# A minibinder series against the 3'-phosphoesterase domain of DNA ligase D

The target, a bacterial protein containing this domain: MTTRADKLTTYRRKRDFTRTREPAGGGRSKSSKLAYVIQKHAASRLHYDLRLELDGVMKSWAVPKGPSLDPSVKRLAIHVEDHPIEYNRFEGTIPAGEYGGGTVMVWDYGTYTSANGEGDPEQALREGYRIGDFKFVLRGKRLRGSWVLVRTKGWGDRSRQGQWLLIKHRDDDADPDTDPVAEYLTSATSGRTMEEIAEGKPAKRPRKPRG

The starting minibinder, 64 residues long: RLTQEEIREQKQAFVQSQAIELRKLIARARGNGPEATERAVRKFIAQFLELYQELTEFLEENKQ

The two are predicted to dock like this:
């Protein structure tokens, strides 16, 4: 059984907290609802980090092209190390030369739950994560509705490394005609563009938290 | 960071997985006639090539 400390070992090992403003983790969430965040990250290549709270940490995937609202589209979602929940509010610049160097924007945030309507939602989420069929409903500022993260099956060796795909389910929130990454170019919290965040400009207006 | 061996393994696993999905797609599409099957296969292959390129680029940026 993996402990909380074990889940953040890789996150902490990759970072020098004397050189970055990223949190080290270890705080506690008091919310009974599961957190959801997408952070747009202008590193060497632009990508979107999707994070979903489970078992006291943020399960995380790098999505190079970001989410799509078109159910016929599969987006590559590369599974990465767990992140602390405190990281969800991080918006700023990681210095060049450090792991993940570049500018980070909070692109969307909110809560989520299981898309399975039967039984304990968190149990369903744990099982889906384990088997690679992770079905969830987002209640974000920008993204809503039903989604799945599916892990592809590879050849049978002990250390399988299947890639995940992010797919929007067909429902009332699907929209093949809108590209959300082109539609939403500013921070969901500070209202700043990536350029303004990189320049250290102040938040334009406080945003009220909404799920 | 990823080793070259890890990159190869992830790419090979992804290719195998998509070959399996293509076979399933063809089996499901056969009942809709040959033109519908061809359209489904063309769409699948186009998306696979895009995903493979994206995976390759991401893994190479994370190479040791």

The site combined target strands, carrying A62, L76, I78 and L165, with loops presenting the basic side chains R45, K65 and K74. Binder helix 2 laid L51, L55 and F58 on the strand residues, while its glutamates paired with target R45 and K65. Helix 1 met the target loops bearing T152, K153, W155 and Q163.

All structures were computed, and every binding effect was predicted from them rather than measured. Each design was made from, and compared with, the best one so far, called the parent.

## Design 1: L55→P

The predicted effect of L55→P was much weaker binding. The leucine had rested against target L76 and Q163, and with proline the binder could not be placed reliably. Proline lacks the amide hydrogen needed for helical hydrogen bonding, so it probably distorted helix 2 as well as removing those contacts.

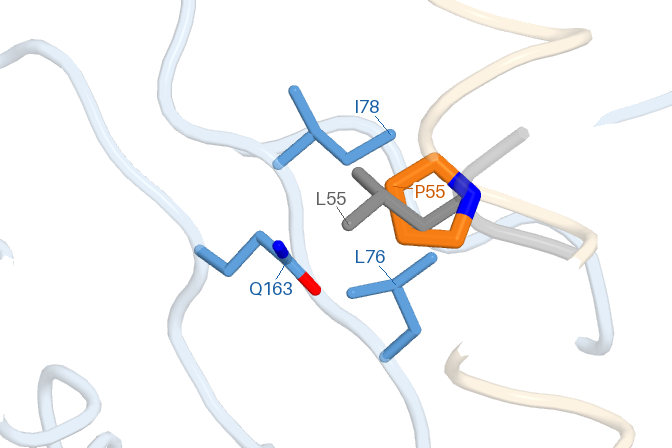
L55→P beside target L76, I78 and Q163, with the old side chain in gray, the new one in orange and target residues in blue. Each close-up shows one of several predicted models, with close polar atoms joined by dashes; only those that persist from model to model count as bonds in the text.

## Design 2: L51→Y/E54→T/E61→Y

Predicted binding by the L51→Y/E54→T/E61→Y variant trailed that of the parent. Y51 hydrogen-bonded to the backbone of target K74 but lost the leucine's packing with R75 and L76. T54 touched target P64 and L76 instead of pairing with K65, and Y61 replaced a hydrogen bond to target S44 with packing. Binder K43 and Q47 also lost hydrogen bonds, and no single mutation could be blamed.

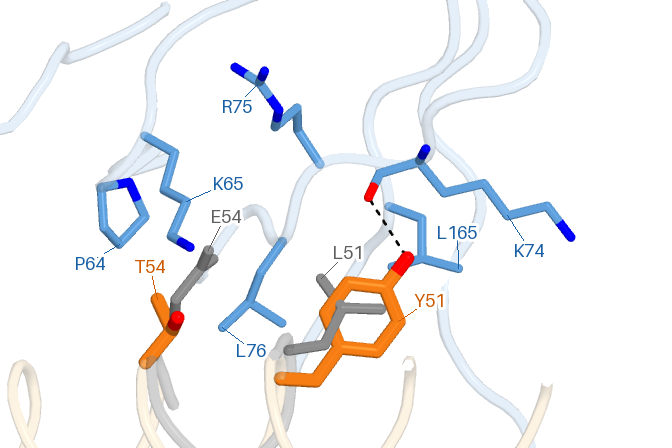
L51→Y and E54→T among target P64, K65, K74, R75, L76 and L165.

## Design 3: E54→F/F58→L

E54→F/F58→L came down to far poorer predicted binding. The parent's E54 had formed a salt bridge with target K65, and F58 had covered target A62 and I78. The variant had no dependable bound structure, perhaps because it gave up a complementary charge and hydrophobic bulk together.

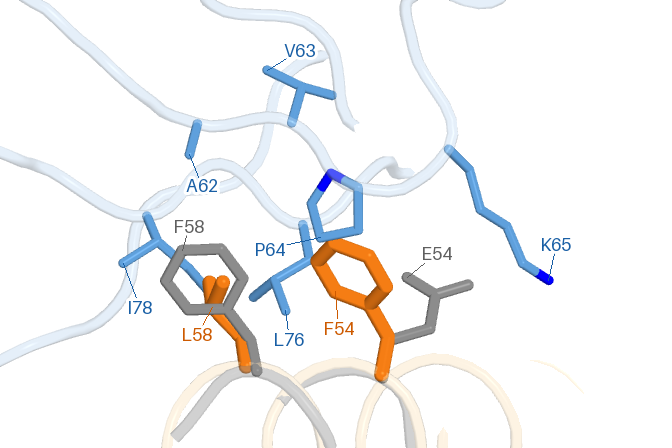
E54→F/F58→L laid onto the parent's pose, near target A62, K65 and I78.

## Design 4: F58→W

The model suggested that F58→W left affinity far higher than before. Tryptophan kept the contacts with target A62 and I78 and also reached H47, another strand residue. The larger indole ring presumably covered surface that phenylalanine had left open. This design became the parent.

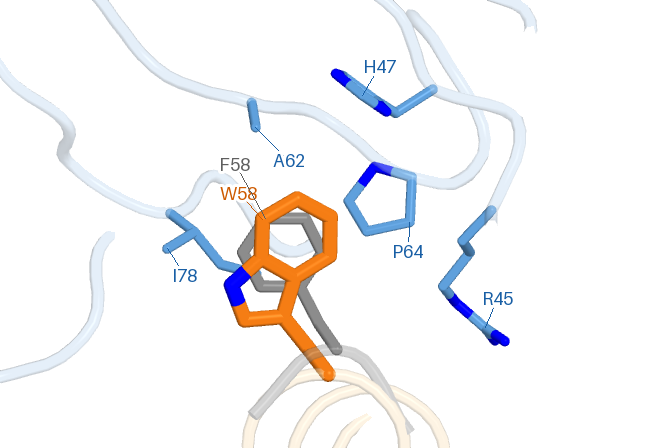
F58→W with target H47, A62 and I78.

## Design 5: E50→R/L51→Q/E57→N

With E50→R/L51→Q/E57→N, the binder was predicted to hold the target much more loosely. The salt bridges from position 50 to target K65 and from 57 to target R45 both disappeared. Q51 hydrogen-bonded to the backbone of target K74 but lost the leucine's packing, including that on L76 and L165. A polar amide seems ill suited to that hydrophobic patch, although its effect was not isolated.

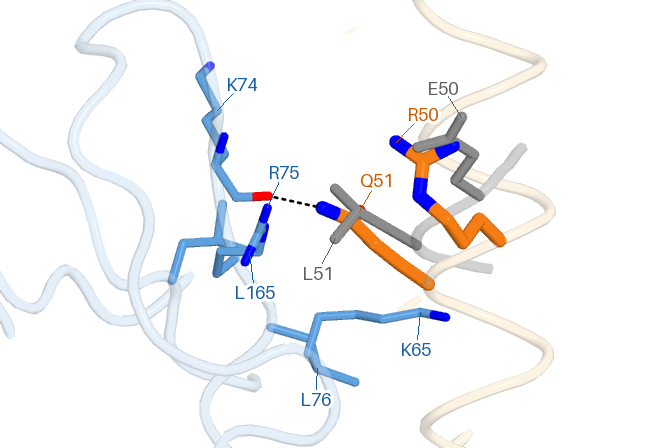
L51→Q and E50→R near target K65, K74, L76 and L165.

## Design 6: E50→L/E54→K/L55→R

Following E50→L/E54→K/L55→R, the binder was expected to bind far more weakly. No trustworthy complex emerged. Both acidic partners of target K65 were gone, one replaced by a like charge, and arginine stood where leucine had met target L76 and Q163. Repulsion and lost hydrophobic packing were both plausible causes.

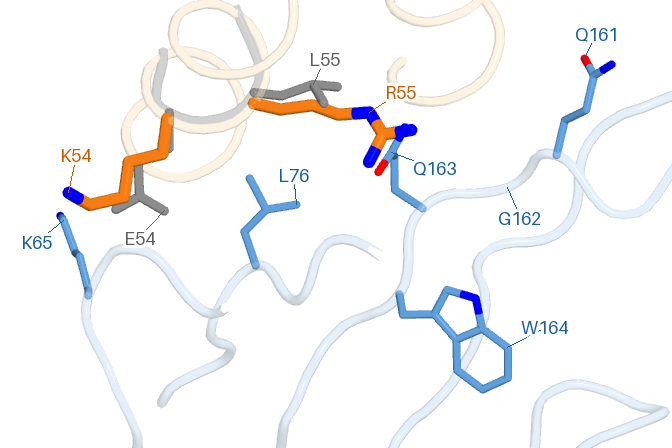
E54→K and L55→R superposed on the parent's pose, with target K65, L76 and Q163.

## Design 7: Q10→H/S17→N/Q47→R

The likely effect of Q10→H/S17→N/Q47→R, as computed, was a large drop in binding. In the parent, Q47 had hydrogen-bonded to the backbone of target S72 and K74, Q10 had bonded to target Q163, and S17 had only grazed target T152 and K153. The variant's placement was uncertain, so I can only suspect that the replacements failed to reproduce the glutamines' hydrogen bonds.

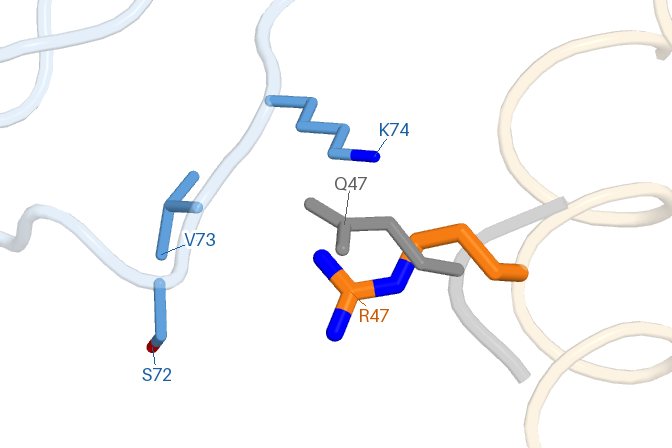
Q47→R beside target S72, V73 and K74.

## Design 8: K43→W

Modelled binding by the K43→W variant resembled that of the parent. This helix 2 position traded a hydrogen bond to target S72 for packing against the same residue, apparently an even exchange. The lysine stayed.

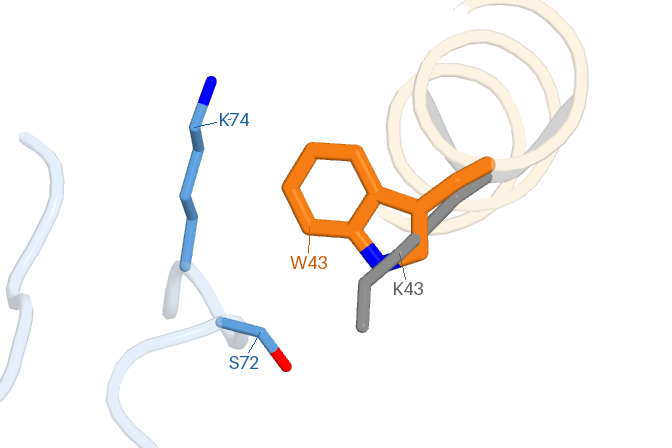
K43→W next to target S72 and K74.

## Design 9: E57→N/E61→D

For E57→N/E61→D, the upshot was improved predicted binding. Both glutamates had formed salt bridges with target R45; now the shorter D61 held that pairing alone, while neutral N57 still lay against the arginine. One acid may be enough there, but the contacts did not explain the gain, particularly as binder E54 lost its bridge to target K65. Both mutations were carried forward.

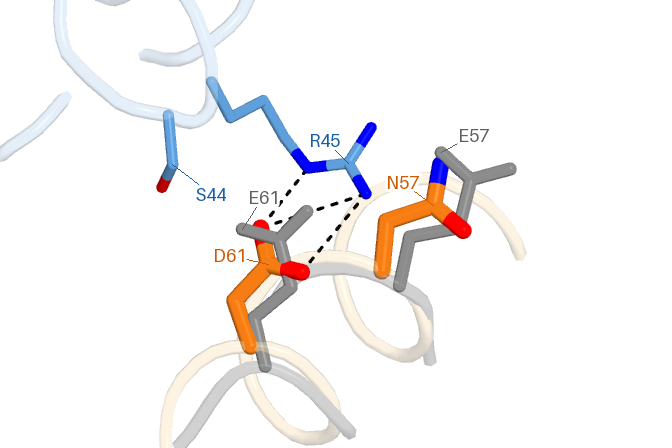
E57→N/E61→D with target S44 and R45.

## Design 10: R8→E

According to the model, R8→E left affinity about where it was. Neither side chain at this helix 1 position engaged the target consistently. The salt bridge between binder E54 and target K65 returned without evident benefit, and the mutation was not kept.

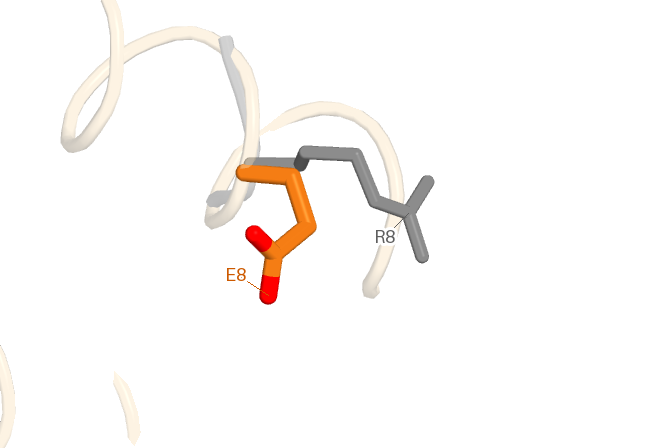
R8→E, with no target residue near enough to draw.

## Design 11: E9→A

With E9→A, the binder was predicted to hold the target much as the parent did. Position 9 made no lasting contact before or after, so removing its charge presumably took nothing from the interface. The parent was unchanged.

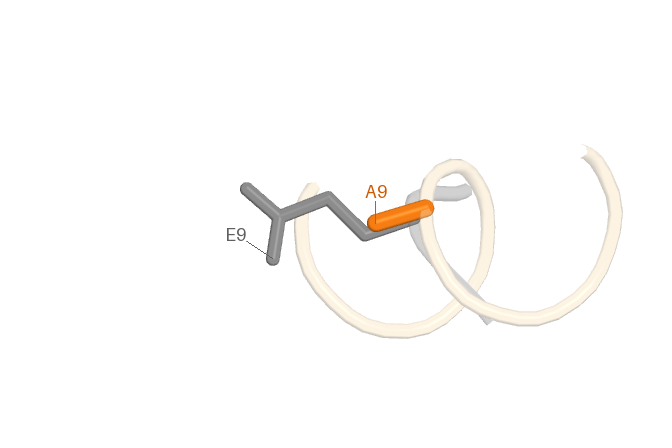
E9→A, with no target residue within drawing range.

## Design 12: F14→E/E54→W/D61→R

After F14→E/E54→W/D61→R, computed binding was far weaker, and the binder found no convincing position on the target. F14 had leaned on target Q163, E54 had lain against target K65, and D61 had paired with target R45. Arginine at 61 could repel its former partner, but either of the other mutations might have mattered as much.

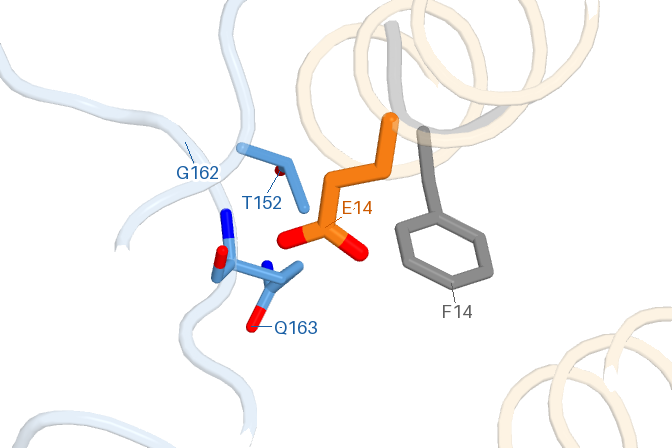
F14→E overlaid on the parent's pose, near target T152, G162 and Q163.

## Design 13: L51→F

The expected effect of L51→F was weaker binding. Phenylalanine touched the same target residues as leucine: K74, R75, L76 and L165. One helical turn away, however, binder Q47 lost its backbone hydrogen bonds to target S72 and K74 and its contact with V73. The rigid ring may have nudged the helix off that loop, at a cost that new contacts from binder S17 and E54 did not repay.

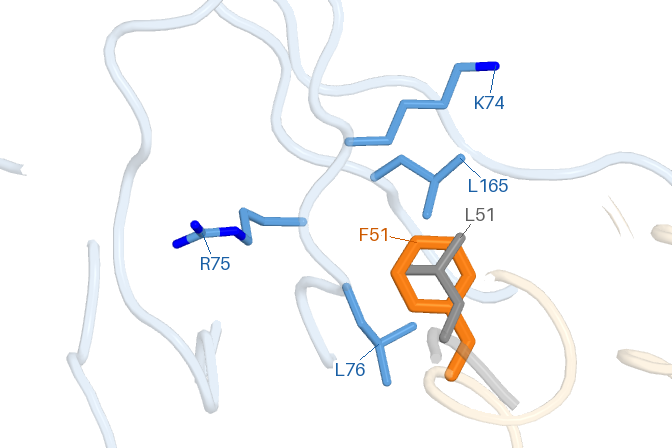
L51→F against target K74, R75, L76 and L165.

## Design 14: A13→I

Predicted binding by the A13→I variant roughly matched the parent's. Unlike alanine, isoleucine reached target K153, Q161 and G162, and binder E54 regained its salt bridge. Meanwhile binder F14 and S17 lost their packing with target Q163 and K153, respectively. The gains and losses may have cancelled, and alanine was retained.

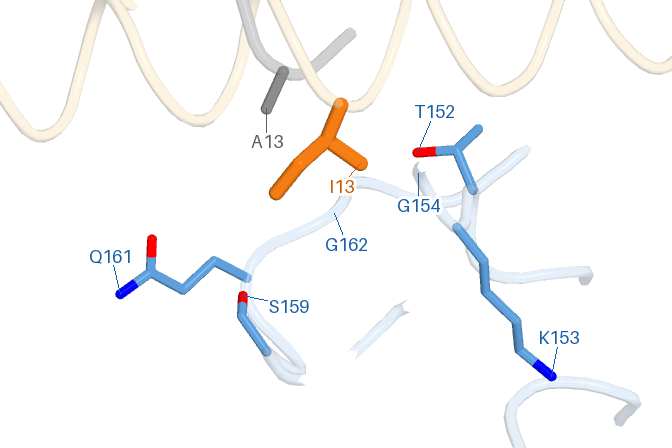
A13→I near target K153, Q161 and G162.

## Design 15: I20→M

I20→M amounted to no real change in predicted binding. Isoleucine had only brushed target K153, and methionine made similarly glancing contact with K153 and W155, probably burying too little surface to matter. The parent stood.

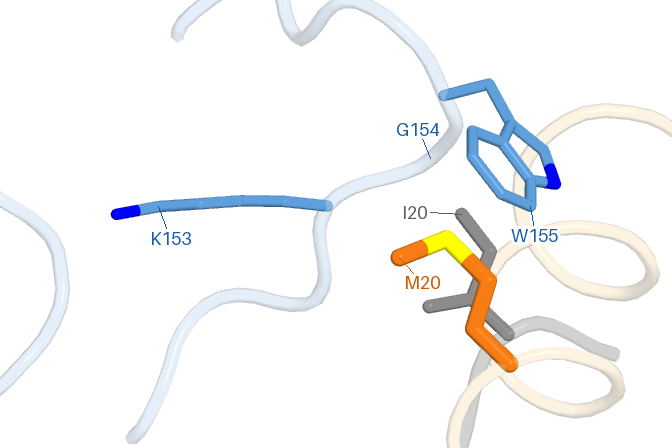
I20→M alongside target K153, G154 and W155.

## Design 16: F14→Y

The model indicated that F14→Y left affinity far lower than before. Tyrosine still lay against target Q163 and added T152, so the contacts did not account for the loss. One possibility is that its hydroxyl was shielded from water without gaining a hydrogen-bonding partner.

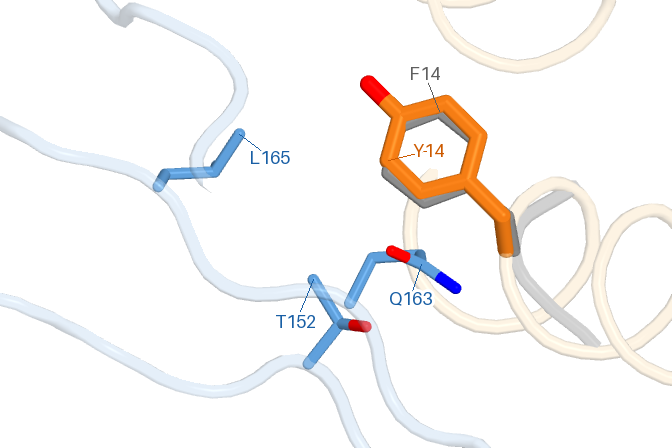
F14→Y with target T152, Q163 and L165.

## Design 17: L2→Y/L51→M/E54→D

With L2→Y/L51→M/E54→D, the binder was predicted to grip the target more tightly. M51 kept contact with target K74, L76 and L165, though not R75. D54 formed a salt bridge with target K65 and added packing on P64, while Y2, in a binder loop, merely skimmed target I78.

Elsewhere, binder K43 and D61 gained packing, Q47 and L55 lost some, and E50 gave up its bridge to target K65. Flexible methionine and a shorter acid may have seated helix 2 better, but their contributions could not be separated. All three mutations were kept.

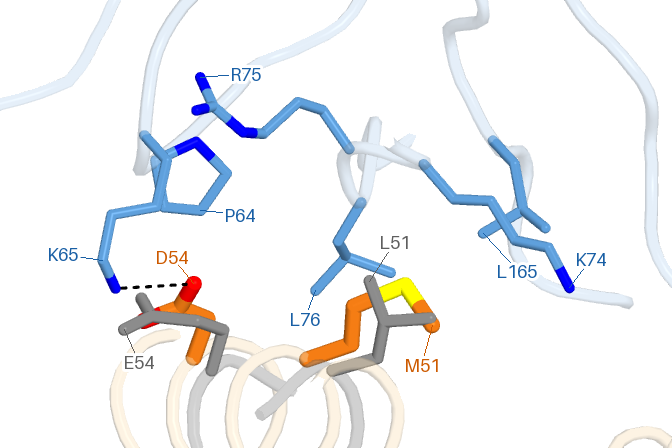
L51→M and E54→D among target P64, K65, K74, L76 and L165.

## What the predictions favor

Design 17 ranked best overall, with predicted binding far better than that of the start. It carried L2→Y/L51→M/E54→D/E57→N/F58→W/E61→D.

Its sequence: RYTQEEIREQKQAFVQSQAIELRKLIARARGNGPEATERAVRKFIAQFLEMYQDLTNWLEDNKQ

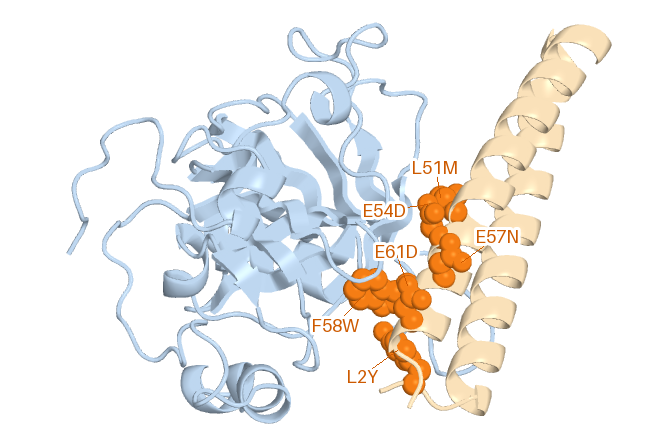
The final complex, with the target in pale blue, the binder in pale orange and side chains that differ from the start as orange spheres.

The predictions favored a helix 2 that offered hydrophobic side chains to the target's strands and polar ones to its loops. The clearest preference was tryptophan at binder position 58, spanning target H47, A62 and I78. Position 51 did best with a nonaromatic hydrophobe, leucine or methionine, and 55 remained leucine.

Around that core, the best design paired short acids at 54 and 61 with target K65 and R45, and set a neutral asparagine at 57. Those choices came from combined mutations, and an extra salt bridge did not reliably help. It also retained binder Q47 for hydrogen bonds to the target backbone, and Q10 and F14 against target Q163. The substitutions tried at binder positions 8, 9, 13, 20 and 43 made little difference.

Single mutations argued against proline at 55, phenylalanine at 51 and tyrosine at 14. Less directly, the combined designs argued against a polar residue at 51, and against positive charges facing target K65 or R45.